# Reading the interface between a minibinder and a DUF488 protein

The starting design is a 79-residue minibinder that lays its first two helices against a mostly helical patch of an archaeal DUF488 domain-containing protein.

Target sequence: MDEKKEIFTVGFAQKSAEDLIKTLKSNNITKILDIRLSPNSQQAGYAKQDTLEYILRLNDIKYEHNALLAPTKGILEHYRKEGDWEKYEKNFNLLLEHRKSNLKINLDDKENGRICLLCTEPEHSKCHRKLVAEYLAKQLKNVTIIHI

Starting binder: NELARLFRLSIEFLETSLENPNEIGDGAFEVFLEANAFLQGKAGEVTTKEQKQLMKKFKRLSKKFKKAYKKAKKKRAAQ

The two are predicted to dock like this:
């Protein structure tokens, strides 16, 4: 009997720390996988990596940062300048394919529990978290993506 | 075959980029560098006729892509 797996995604923009934690707890999230390129720089308040990790720990949510799941600086800068999501998507998906052997994500590890990918954007539709979730779902059977 | 699939994906990326060579930016070049390093590291695993043909095509397109990138970058620097 195959066990169903879920991958959650969330963005912290336009959410207070209280709202973020409530959302994570209501979905029984046990681990945040932070897929931002630079989670300490350019961040303020609770979203700064050290602060976020502490707040999550107080709420029994594990924290990990994986920069291999983030786009490169060049990909980000090009998108900010040109707004071409299709080019961003193509470049980032190819980047993930060539990084595959170095991506050590184990969704079946019971220690990871219910894992949620975290990035900045309020919506998933034009965010790399959607692409990462889709990539991971293709690697495994019976995986459902839930954008929260 | 996974190696052949990765060659085909990288070839498609290069072909698409070369449709608008003046728009090849640093992001596209970074993707190419990672793809090229990966695929060159797999050269010893290229054994089938299809894989050899794909590798030859990838190398040819890589040369065109690098030239186009250099030209696009030089043009941007002159502005």
């Amino acid at each position: 009997m195959d066990e169903k797996k879920e991958i959650f995604t969330v963005g912290f923009a336009q959410k207070s720390a209280e709202d973020l934690i409530k959302t994570l707890k209501s979905n029984n999230i046990t681990k945040i996988l932070d897929i931002r390129l630079s989670p300490n720089s350019q961040q303020a308040g609770y979203a700064k990596q050290d602060t976020l990790e502490y707040i999550l720990r107080l709420n029994d949510i594990k924290y990990e940062h994986n920069a291999l799941l983030a786009p490169t600086k060049g990909i980000l800068e090009h998108y900010r300048k040109e707004g071409d999501w299709e080019k961003y998507e193509k470049n980032f998906n190819l980047l993930l394919e060539h990084r595959k052997s170095n991506l050590k994500i184990n969704l079946d590890d019971k220690e990871n529990g219910r894992i949620c990918l975290l990035c900045t954007e309020p919506e998933h539709s034009k965010c790399h978290r959607k692409l990462v979730a889709e990539y991971l779902a293709k690697q495994l059977k019976n995986v459902t993506i839930i954008h929260i | 075959n996974e190696l052949a699939r990765l060659f085909r994906l990288s070839i498609e990326f290069l072909e698409t980029s070369l449709e608008n060579p003046n728009e090849i930016g640093d992001g596209a070049f970074e993707v190419f560098l990672e793809a090229n390093a990966f695929l060159q590291g797999k050269a010893g695993e290229v054994t089938t006729k299809e894989q050899k043909q794909l590798m030859k095509k990838f190398k040819r397109l890589s040369k065109k892509f690098k030239k186009a990138y250099k030209k696009a970058k030089k043009k941007r620097a002159a502005q």

Binder helix 1 runs along target L94, E97, H98 and K100, while helix 2 reaches from target T72, G74 and I75 across N91, L94 and L95 to H98 and R99. All structures and outcomes here are computed predictions, plausible but untested by experiment. Each variant is made from, and compared with, the best design so far, called the parent. Mutations are always in the binder.

## Helix 1 beside target E97 and H98

Binder R5 forms a salt bridge with target E97, close to the like charge of target K100. Can R5K do the same job?

The variant ranks worse, and its pose is too uncertain to read. Lysine keeps the positive charge, so charge alone does not explain the result.

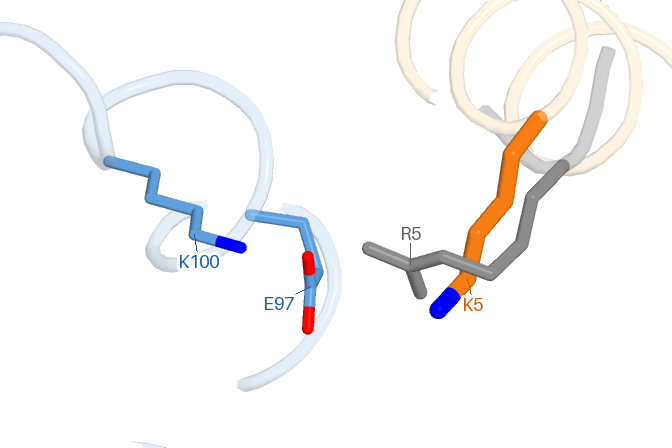
R5K is shown near target E97 and K100, with the old side chain gray, the new one orange and target residues blue. Throughout, dashed lines are the polar contacts of just the one model drawn; the text follows the consensus of the predictions, so the two can differ.

What about S10T/T16D, where binder S10 hydrogen-bonds to target H98 and T16 has no steady partner?

This pair outperforms the parent in silico and is carried forward. T10 keeps the hydrogen bond, D16 finds no lasting contact, and binder L39 eases away from target H98. Threonine's extra methyl group may steady the bond, but neither mutation can be credited alone.

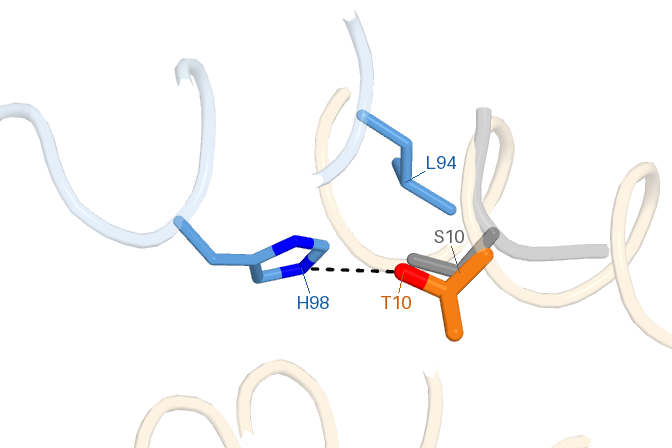
S10T is shown with target L94 and H98.

## Across the two contact helices

Binder L9 grazes target L94 and E97. On helix 2, E30 rests against target T72 and hydrogen-bonds to both it and the G74 backbone. How does L9Y/E30K fare?

It ranks far lower, with no reliable placement on the target. Lysine cannot accept hydrogen bonds as glutamate does, a plausible cause, though the larger tyrosine may contribute.

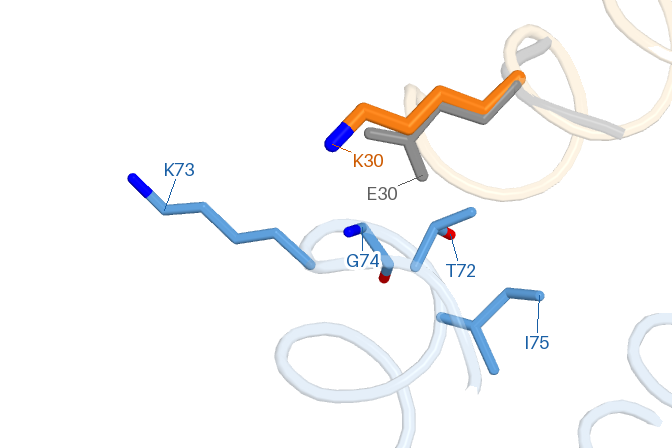
E30K, overlaid on the parent's pose, is shown with target T72, K73, G74 and I75.

R5E/E34W changes the binder's R5, paired with target E97, and its E34, which lies against target L95 and forms a salt bridge with R99. What follows?

The variant is far inferior by the score, and its pose is unresolved. Giving up a salt bridge on each helix may be too much, or tryptophan may fit poorly.

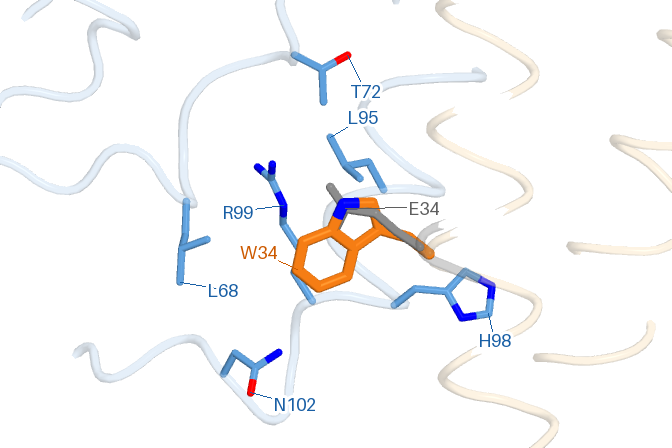
E34W is shown with target residues including L95, H98 and R99.

How does R5P compare, putting proline in place of the arginine that pairs with target E97?

It ranks far worse and has no dependable pose. Proline lacks a backbone amide hydrogen, so it probably disturbs helix 1 as well as removing the charge.

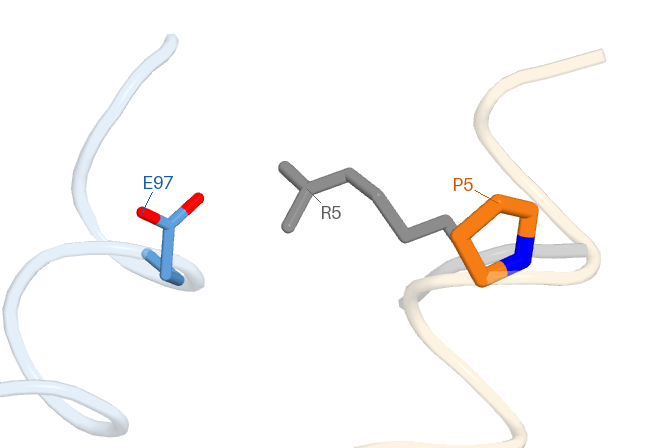
R5P is shown beside target E97.

And what does E30P do on helix 2, where the glutamate hydrogen-bonds to target T72 and G74?

It underperforms heavily in silico, leaving the binder's placement uncertain. Lost hydrogen bonds and a strained helix are both reasonable explanations.

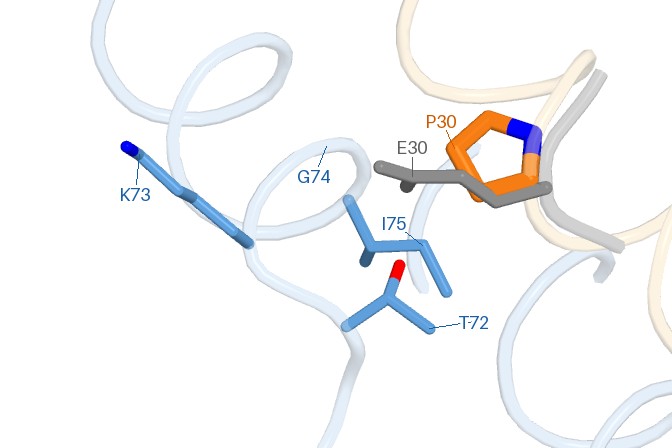
E30P is shown against target T72 through I75.

Binder T10 hydrogen-bonds to target H98, while G27 just brushes target G74 and I75. Where does T10N/G27Y rank?

It ranks far below the parent, with no trustworthy contacts to inspect. Asparagine may miss threonine's bonding geometry, or a tyrosine ring may need more room than position 27 offers.

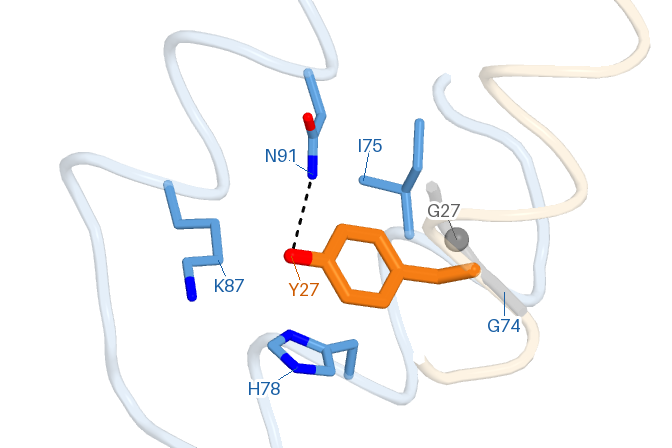
G27Y is shown among target G74, I75, H78, K87 and N91.

Binder L6 leans on target E97, and V31 nestles among target I75, N91 and L94. What comes of L6V/V31R?

The pair ranks far worse, and no clear pose emerges. A long, charged arginine probably suits this largely nonpolar site badly, although valine at position 6 is also shorter and less helix-friendly than leucine.

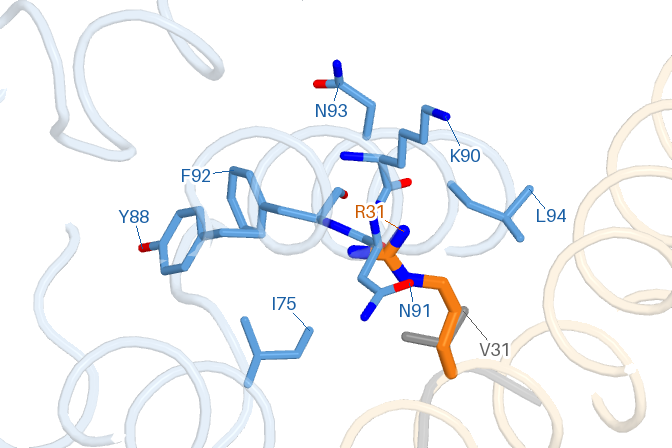
V31R, overlaid on the parent's pose, is shown with target residues including I75, N91 and L94.

Binder D26 only skims target G74, as L39 does target H98. Does D26S/L39S change the ranking?

It ranks about the same, so the parent stays. S26 still skims G74, and S39 has no steady contact, suggesting that neither original side chain contributes much.

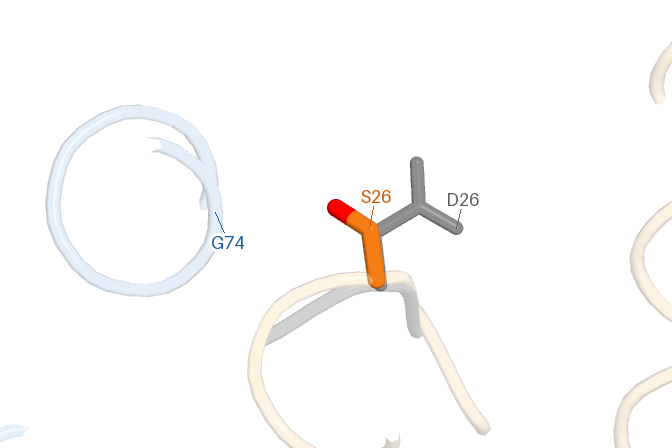
D26S is shown next to target G74.

## From target L94 to the T72 loop

Binder F13 rests on target L94. What happens with the larger ring of F13W?

The variant ranks far higher and becomes the parent. W13 keeps L94, lies against target K90 and hydrogen-bonds to target N91. Elsewhere, binder L9 settles onto target E97, V31 reaches target L95, and E23, in a binder loop, forms a salt bridge with target K87. Tryptophan offers both a broad surface and a ring NH donor, which likely suits this mixed polar and nonpolar patch.

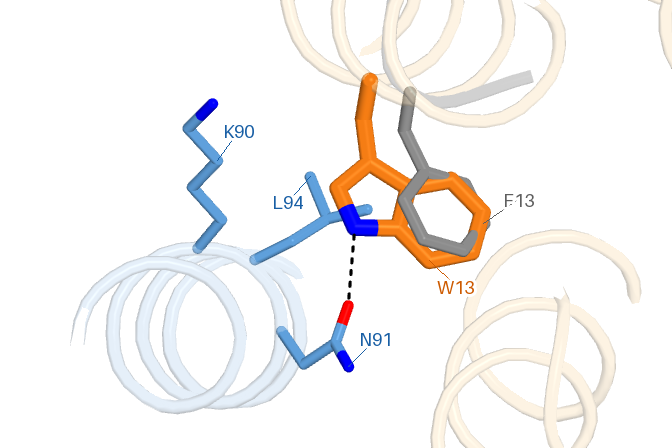
F13W is shown with target K90, N91 and L94.

Binder E19, farther along helix 1, has no steady target contact. Does reversing its charge with E19K matter?

The two designs are about level by the score, and E19 is retained. K19 finds no partner either, which probably explains the tie.

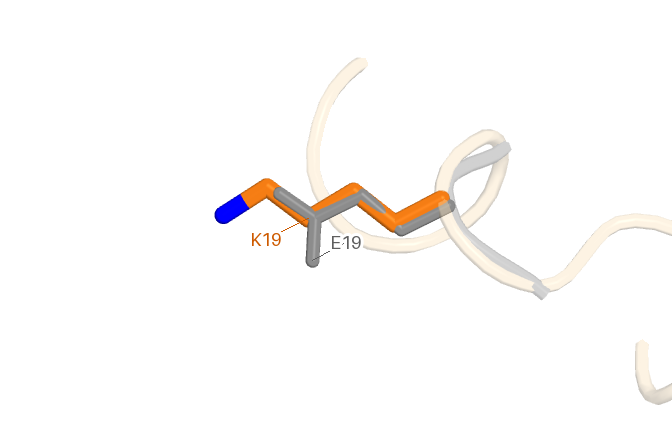
E19K is shown with no target residue near enough to draw.

How does this parent take L6Q/E30K, given that its L6 lies against target E97 and H98, and its E30 bonds to target T72 and G74?

The variant is far inferior by the score and cannot be placed reliably. Losing E30 has again accompanied a large drop, which suggests its hydrogen bonds matter, though polar glutamine at position 6 may share the blame.

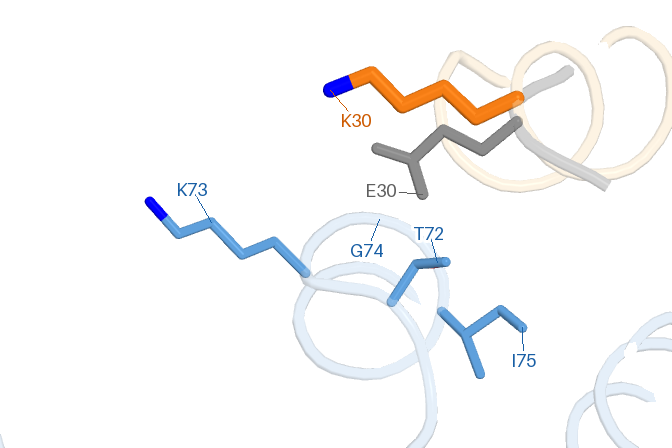
E30K is shown beside target T72 through I75.

## Around target H98 and K100

Binder F29 has no stable contact with the target, whereas F38 sits against target H98. What is the effect of F29N/F38N?

It ranks better, and both mutations pass into the parent. N38 stays against H98 and adds a hydrogen bond to it, while N29 remains unengaged. A polar partner may suit the histidine, but removing the other phenylalanine could also help.

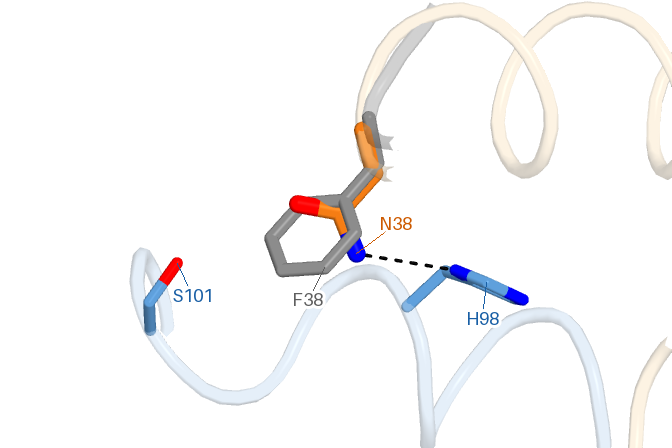
F38N is shown with target H98 and S101.

Binder R5 still pairs with target E97, near target K100. What does R5E do by itself?

The ranking hardly moves, and the parent keeps R5. E5 makes no steady contact, while binder D16 comes to rest against target K90. The R5 salt bridge thus looks dispensable here. Earlier changes at this position were made in parents that may have been less forgiving.

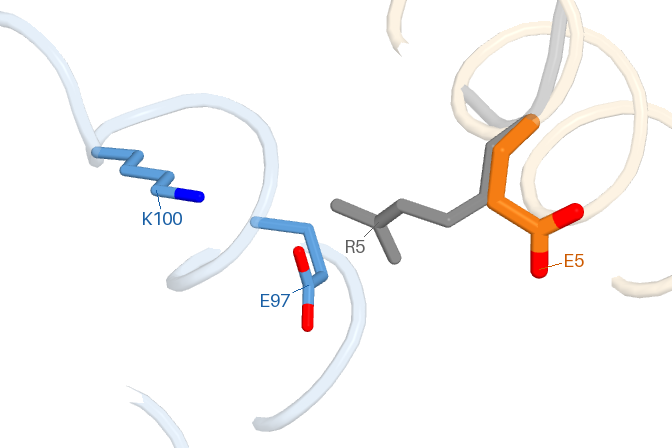
R5E is shown near target E97 and K100.

## The patch around target N91

In the current parent, W13 hydrogen-bonds to target N91 and touches L94, while binder G27 lightly meets target G74, I75 and N91. How does W13A/G27N compare?

It ranks about equally and is not adopted. A13 scarcely reaches L94, and binder L9, D16 and E23 lose their contacts with target E97, K90 and K87, respectively. However, N27 now hydrogen-bonds to N91 and fits against target I75 and H78, so helix 2 may be making up for what helix 1 loses.

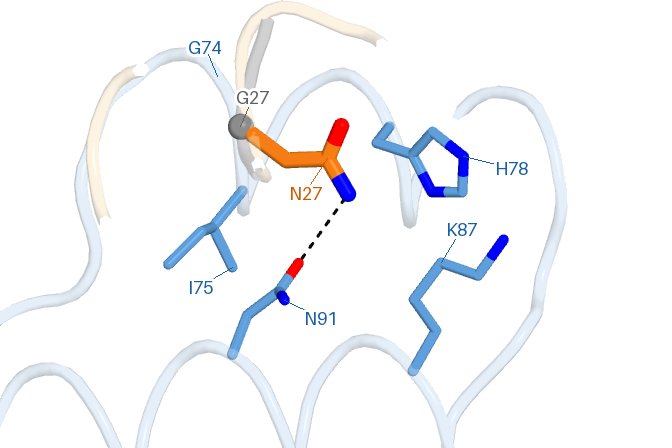
G27N is shown among target G74, I75, H78, K87 and N91.

Binder W13 and N38 hydrogen-bond to target N91 and H98, respectively. What if W13F/N38F puts phenylalanine at both positions?

The variant underperforms by a wide margin in silico. The rings still touch target L94 and H98, but both hydrogen bonds vanish, along with the contacts that binder L9, E23 and V31 gained with W13. Nonpolar contact alone appears to be a poor substitute.

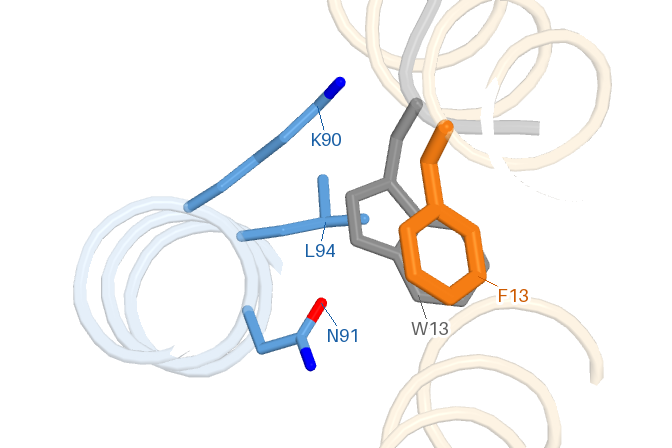
W13F is shown with target K90, N91 and L94.

Binder V31 sits among target I75, N91, L94 and L95. What does V31W bring?

It ranks far lower. W31 keeps I75, L94 and L95 but loses N91, the binder shifts, and its L6 and L9 come away from target E97. The ring is probably too bulky to let both helices keep their seats.

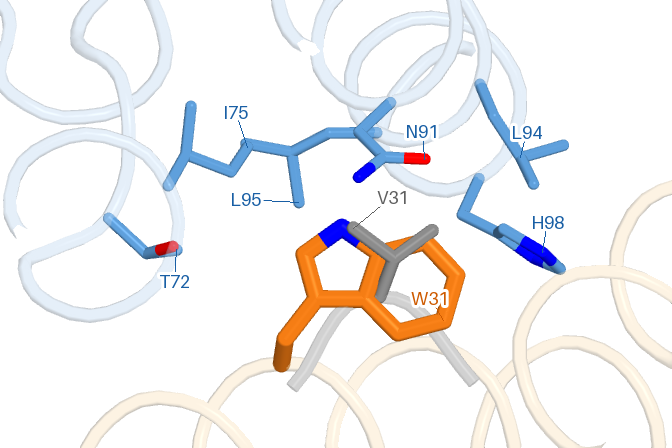
V31W is shown with target T72, I75, N91, L94, L95 and H98.

## The whole interface

The best design carries S10T/F13W/T16D/F29N/F38N. It ranks far better than the start, and its interface is predicted with confidence.

Final binder: NELARLFRLTIEWLEDSLENPNEIGDGANEVFLEANANLQGKAGEVTTKEQKQLMKKFKRLSKKFKKAYKKAKKKRAAQ

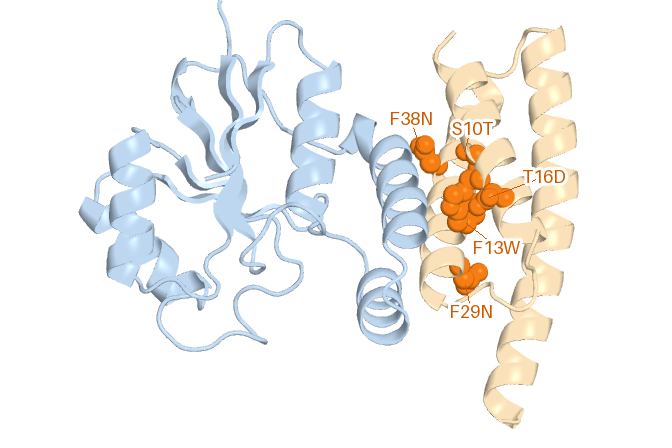
The final complex is shown with the target pale blue, the binder pale orange and side chains that differ from the start as orange spheres.

The predictions favor a compact nonpolar center surrounded by hydrogen bonds. At binder position 31, that means a small hydrophobic residue such as valine, facing target I75, L94 and L95. At position 13, tryptophan covers target L94 and bonds to N91, giving the clearest single gain, although asparagine at binder position 27 may offer another route to N91. Target H98 is best served by small polar partners, binder T10 and N38, each adopted alongside another mutation.

The favored designs also keep L6 against target E97, E30 at target T72 and G74, and E34 opposite target R99. Binder D16 and E23 add salt bridges to target K90 and K87, while positions 19, 26 and 39 tolerate the changes tried. The predictions argue against proline in the contact helices and bulk at position 31. On the less direct evidence of paired mutations, they also disfavor positive charge at 30 or 31 and large rings at 27 or 34.